Researcher: What surface does the binder cover on this target, a helix-hairpin-helix DNA-binding motif class 1 domain-containing protein from Chloroflexota?

Modeller: It covers a patch of helices and loops, where nonpolar side chains and accessible backbone lie among charged residues.

Researcher: The target sequence is MKNDGIIKVFQDIADLLELKGENPYKIRAYHNVVHAIKHLPVEVEQLVAEDRLKEVPGVGEAITKKLTELVTTGRLNYYEKLKAEFPEGVTALLDIPGVGPRTAMLLVTGLGIKSIDELETVIVGGKLAGLPHVGDKTAENILHHIKAMRSRQGLVSEWQG

The starting minibinder, of 90 residues, is MDPLSELFSALARLRRNYDPERVRRLRRLLEAVKRGASVEEFKRLAEENEPDPQMRQALVELYEQARRNPEFKRELLEMAEFVLRRIEAQ

Here is the predicted structure of the unmutated complex.
């Protein structure tokens, strides 16, 4: 697994723990790992193979175990169990810059929005009104990020009228 | 299932399958949280208003967490109020 995939998993863990109201120090530990990995000159996979995770700031015994499992198996059981505690679609919406864990939860449970495509449709139709902390500028930024993500992935809408 | 997820999944089901009595019962519990009812009073209200034992336990756990953590309480109330108001407007 490449560093970007590891970052996604650990960022999602931090966000989901925030929704649970977990200990802020525990949440910060995951944020610190994400920050450290973003600045690594090499893949975490290489550090695991060379038994060098201890060189990464903020990576203790618990995080080493999680990183090793994720890299060697492609899955992290802790993350899969944590993710399963939340409604389908929450972690997909967290991919969008500007969509935090509370907003993702409200989109799914309050508005029935489970995908990035559904969210784009709702924003374009002006139906995001009333969501806490999501004003017109925030909605515009979210829409911009959705479109940027699609351009980067080479995805093109083939809708014909 | 996490107690927060259990509550909000139930609210999502009520949004899809409106039940005005169930909505009123959940509204009563939400108002008890807002007024700062004791844990003992909240447990009694949950027994009177929530027939599902698993949901009762989830609600009590959420309230206990809310009493220990004012920021969690504020966020819980804001989220629940948003979804419940949309259900009530049907």

Modeller: All structures and binding effects here are computed, and would take experiments to confirm. Each trial is compared with the working design, the best so far.

Researcher: Binder A12, in helix 1, rests against target T109. How does A12→I alter the interaction?

Modeller: The predicted interaction is greatly diminished, so A12 stays. No reliable pose emerges; perhaps branched isoleucine needs more room than T109 allows.

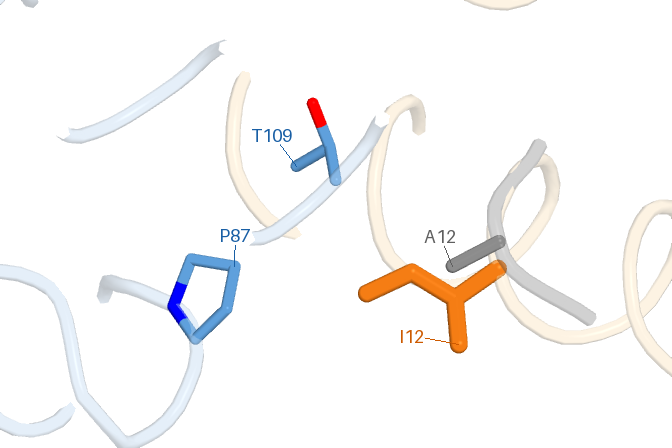
A12→I near target P87 and T109, with the old side chain gray, the new one orange and target residues blue. Dashes in these pictures mark polar contacts in a single prediction; only those that persist from model to model count as bonds in the text.

Researcher: Binder R86, in helix 5, touches target L111. Does R86→Q make a weaker binder?

Modeller: Much stronger, in fact, by prediction, and it joins the working design. Q86 touches target G110 as well as L111, though binder E78 leaves target P132. A shorter, neutral side chain may settle better against this uncharged spot.

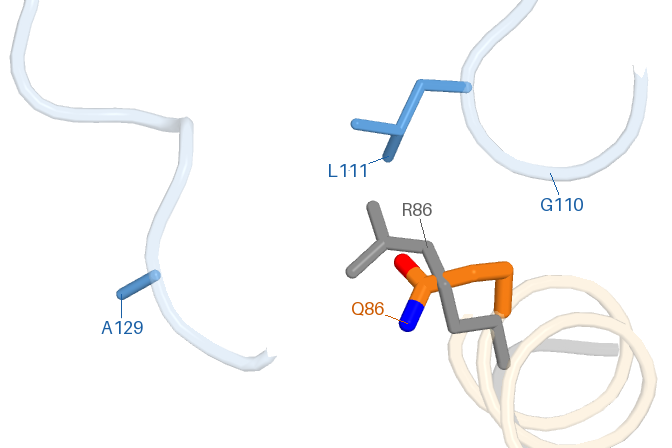
R86→Q near target G110, L111 and A129.

Researcher: Binder F8, in helix 1, touches target T109, while binder E75, in helix 5, forms a salt bridge with target R102. Is F8→M with E75→D a gain, a loss or neutral?

Modeller: A predicted gain, and both carry forward. M8 reaches target M105 as well as T109, and D75 keeps the salt bridge. Flexible methionine may fit better, but neither mutation can be credited alone.

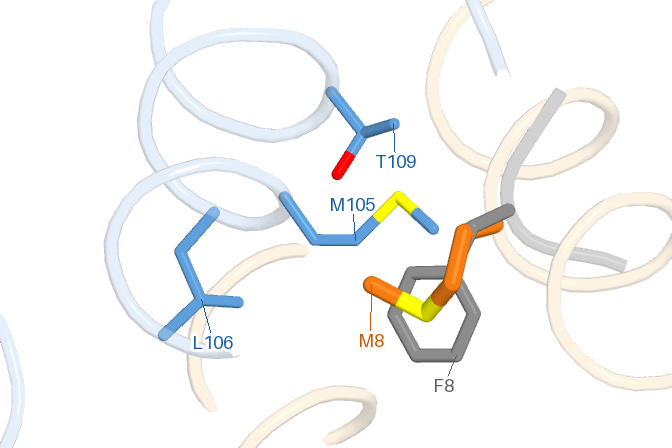
F8→M near target M105, L106 and T109.

Researcher: Binder V83, in helix 5, lies against target T109 and G110. What does V83→S do to the interaction?

Modeller: It is diminished in the model, so V83 stays. Serine hydrogen-bonds to the T109 backbone, while binder A12 loses touch with that residue, among other shifts. The new bond probably fails to repay the lost nonpolar packing.

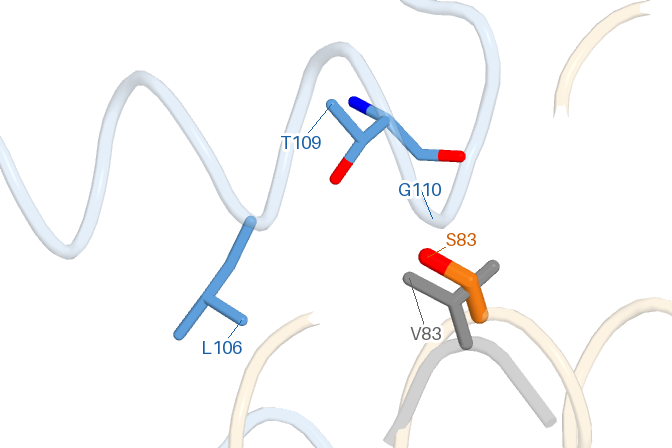
V83→S near target L106, T109 and G110.

Researcher: Binder S9, in helix 1, only grazes target P87 and T109. Does S9→I weaken binding?

Modeller: Yes, predicted binding is far weaker, and S9 stays. Isoleucine meets target F86 and P87, but the pose moves and binder S5 loses its hydrogen bond to the target E85 backbone. The added bulk may push the binder out of register.

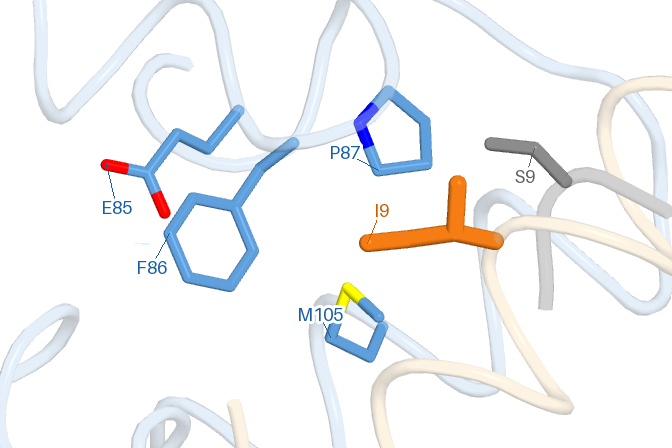
S9→I near target E85, F86, P87 and M105.

Researcher: Binder M79, in helix 5, nestles among target R102, M105 and L106. How would you label M79→W?

Modeller: A large predicted loss, with no dependable pose, so M79 stays. A rigid double ring probably cannot fit where methionine bends.

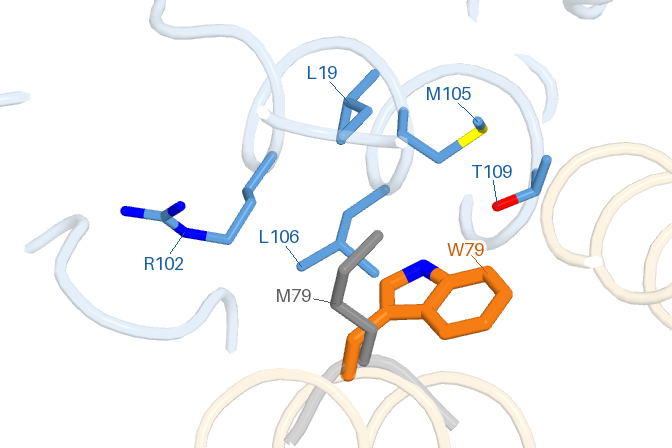
M79→W laid onto the earlier design's pose, near target R102, M105 and L106.

Researcher: Binder R15, in helix 1, touches target G110 and hydrogen-bonds to the backbones of T109 and G110. How does R15→F change the interaction?

Modeller: The computed interaction is sharply diminished, and R15 stays. The binder cannot be placed with confidence, plausibly because phenylalanine has no side-chain donor for those bonds.

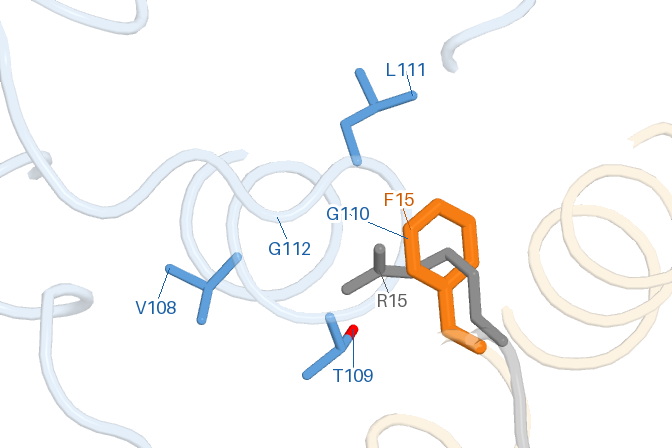
R15→F laid onto the earlier design's pose, near target T109 and G110.

Researcher: Does R15→K, at those same backbone contacts, give a weaker binder?

Modeller: Yes, far weaker by prediction, so arginine remains. Lysine bonds only to target G110; binder A12 and V83 lose target T109, and V83 also loses G110. Charge alone seems insufficient without arginine's reach and branched set of donors.

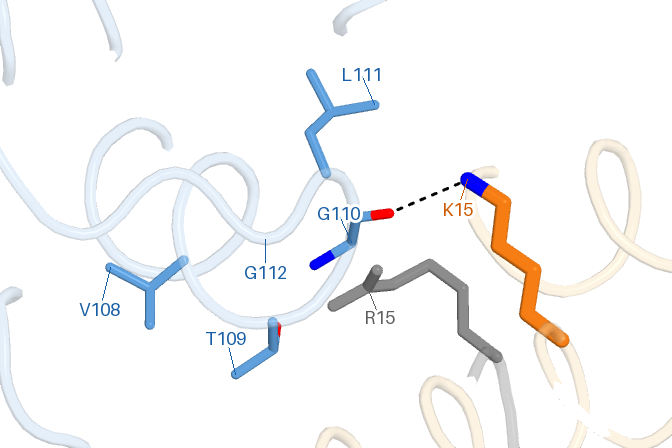
R15→K near target T109, G110 and L111.

Researcher: In helix 5, binder E78 hydrogen-bonds to target H133, and binder M79 touches target R102, M105 and L106. Is E78→Q with M79→Y a gain, a loss or neutral?

Modeller: A large computed loss, and neither is kept. There is no trustworthy pose. Tyrosine may crowd the site, as suspected for tryptophan, but the two effects cannot be separated.

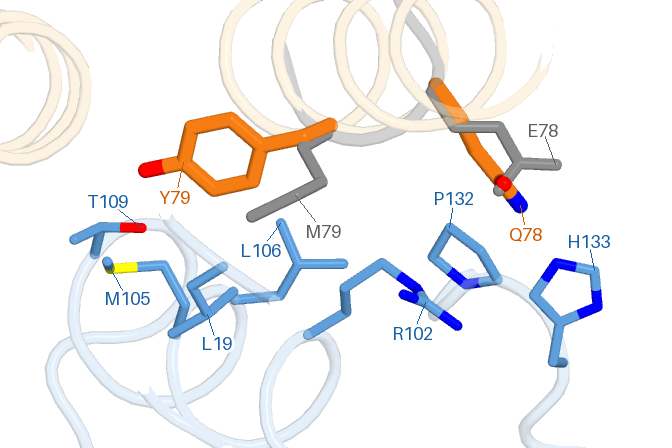
M79→Y and E78→Q laid onto the earlier design's pose, near target R102, M105, L106 and H133.

Researcher: How does E78→F alone, replacing the partner of target H133, affect the interaction?

Modeller: It is predicted to be greatly diminished, so E78 stays. No convincing pose appears. Phenylalanine cannot make that hydrogen bond, suggesting that a polar partner matters here.

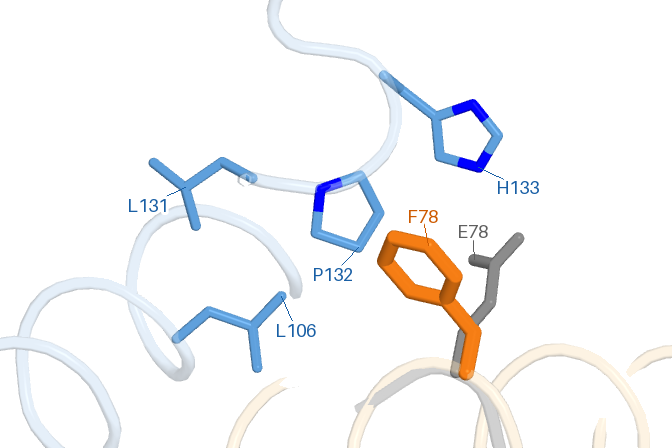
E78→F laid onto the earlier design's pose, near target P132 and H133.

Researcher: Binder M1, in the opening loop, brushes target E85. Does M1→P weaken binding?

Modeller: No, predicted binding is stronger, and P1 enters the working design. It too only brushes E85. Binder D2 gains a salt bridge with target K20, while binder R15 loses its bond to target G110. Proline might steady the loop, though its own contacts do not explain the gain.

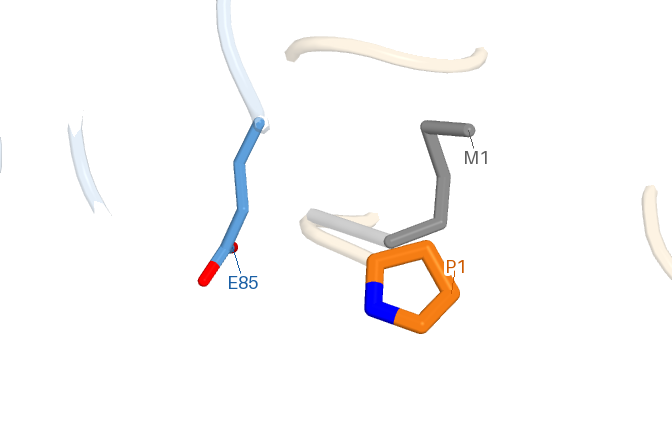
M1→P near target E85.

Researcher: In that loop, binder D2 touches target K20, E85 and F86, with the K20 salt bridge and a backbone hydrogen bond to the like-charged E85. How would you label D2→W?

Modeller: A large modelled loss, so D2 stays. Tryptophan adds target L19 but gives up both polar links, and binder L4, S5 and A12 lose packing. Its bulk may disturb the neighbouring contacts.

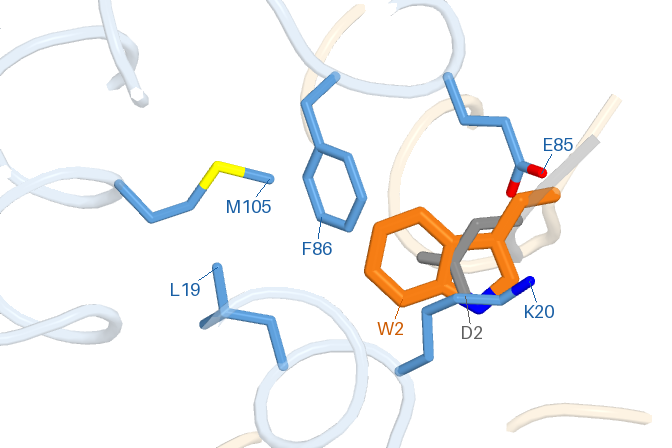
D2→W near target L19, K20, E85 and F86.

Researcher: What does D2→V, replacing the same aspartate, do to the interaction?

Modeller: The predicted interaction is diminished, and D2 remains. Valine still touches target K20, E85 and F86, but makes neither polar link. Those links apparently outweigh any repulsion from E85.

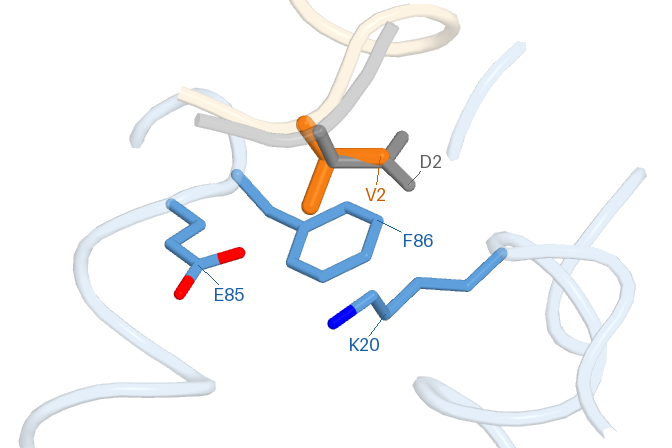
D2→V near target K20, E85 and F86.

Researcher: Binder A12 touches target T109, and binder E78 bonds to target H133. Does A12→S with E78→V make a weaker binder?

Modeller: Yes, much weaker in the model, and both are dropped. No reliable pose is available. Valine cannot bond to H133, and serine adds polarity at a packing site; either could be responsible.

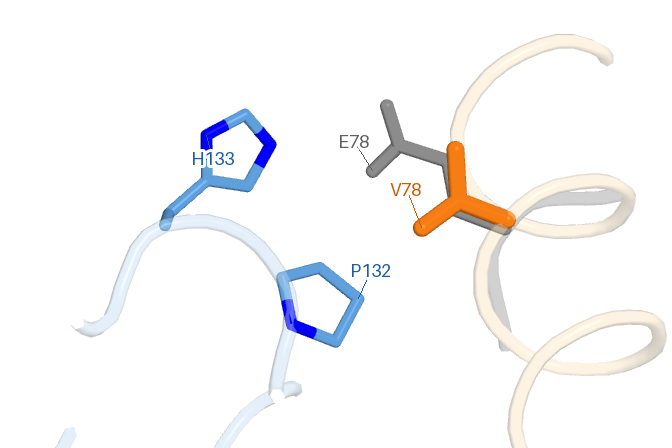
E78→V laid onto the earlier design's pose, near target P132 and H133.

Researcher: Binder D2 links to target K20 and E85. Binder F82, in helix 5, sits among target L106, G110, L111, G130, L131 and P132. Is D2→S with F82→W a gain, a loss or neutral?

Modeller: A large predicted loss, so neither carries forward. S2 touches only E85, while W82 keeps its neighbours and hydrogen-bonds to the G130 backbone. Lost loop links and a larger ring could both contribute.

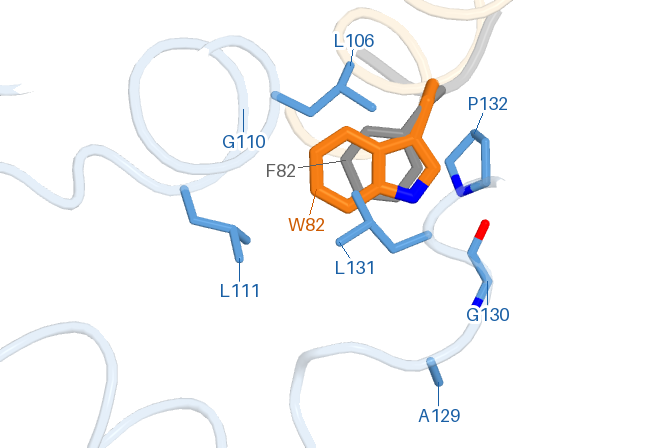
F82→W near target L106, L111, G130 and P132.

Researcher: Binder S5, in helix 1, bonds to the target E85 backbone and touches F86. How does S5→G, together with F82→W in that pocket, alter the interaction?

Modeller: It is greatly diminished by prediction, and neither is kept. G5 only skims E85 and F86, W82 again bonds to target G130, and binder D2, F72 and M79 lose contacts. Glycine may loosen the helix, though its share is unclear.

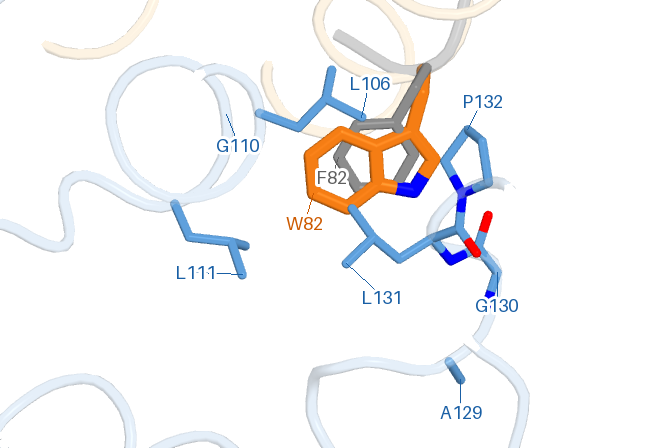
F82→W near target G110, L111, L131 and P132.

Researcher: Binder L4, in helix 1, leans on target L19. Does L4→M weaken binding?

Modeller: Yes, predicted binding is far weaker, so L4 stays. Methionine hardly reaches L19. Binder D2 and S5 lose target F86, and D2 loses its backbone bond to target E85. Leucine's branched shape may help seat this end of the binder.

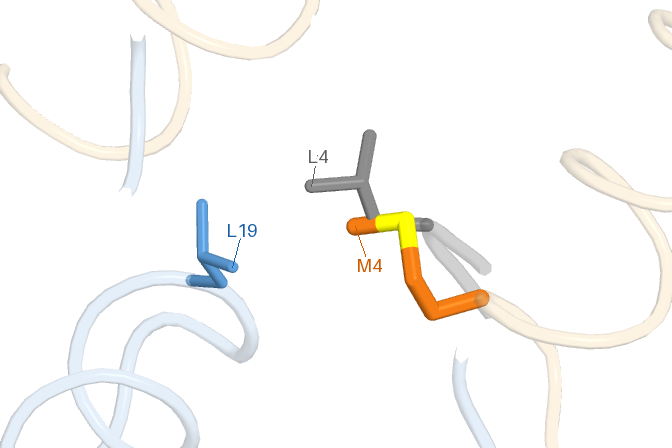
L4→M near target L19.

Researcher: Binder F82 fills the pocket around target L106, L111 and P132. Is F82→W by itself a gain, a loss or neutral?

Modeller: A large predicted loss, so F82 stays. Tryptophan keeps every neighbour and adds the bond to target G130, so the contacts do not explain the result. The pocket may suit a smaller ring. This mutation could also suffice to explain the losses when it is paired with D2→S or S5→G.

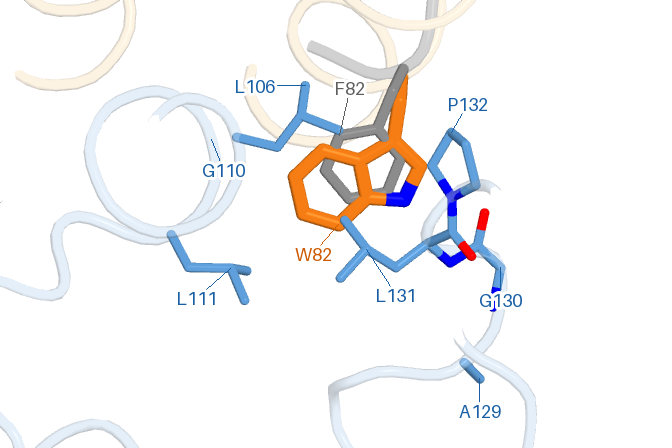
F82→W near target L106, L111, G130 and P132.

Researcher: Which design is best overall?

Modeller: The one carrying M1→P, F8→M, E75→D and R86→Q. It is predicted to bind far better than the start, with a confidently modelled interface.

Its sequence is PDPLSELMSALARLRRNYDPERVRRLRRLLEAVKRGASVEEFKRLAEENEPDPQMRQALVELYEQARRNPEFKRDLLEMAEFVLRQIEAQ

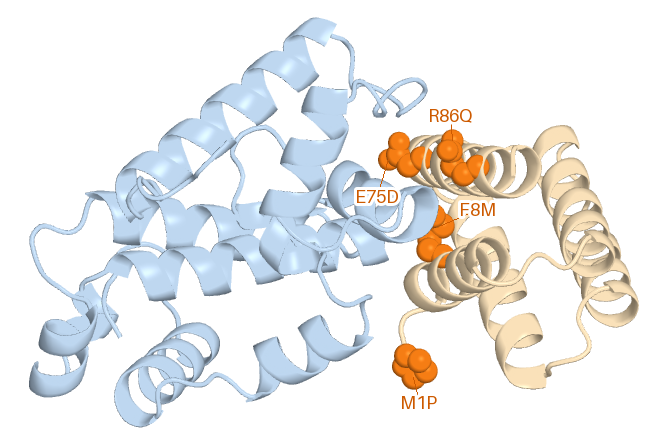
The whole final complex, with the target pale blue, the binder pale orange and the side chains that differ from the start as orange spheres.

Researcher: What does this target want from a binder?

Modeller: The predictions favor snug nonpolar packing from binder helices 1 and 5: L4 on target L19, M8, A12 and V83 around target T109, flexible M79 against target M105 and L106, and F82 in the pocket by target L111 and P132.

Around that core they favor specific polar partners on the binder: D2, preceded by proline, for target K20; S5 and R15 for the target backbone at E85 and T109; an acid at 75 for target R102; E78 for target H133; and neutral Q86 rather than arginine beside target G110 and L111.

They disfavor extra bulk at binder positions 9, 12, 79 and 82, nonpolar replacements at 2, 15 and 78, and even the mild-looking swaps L4→M and R15→K. At 82 and 83, they favor the existing nonpolar fit over an added hydrogen bond.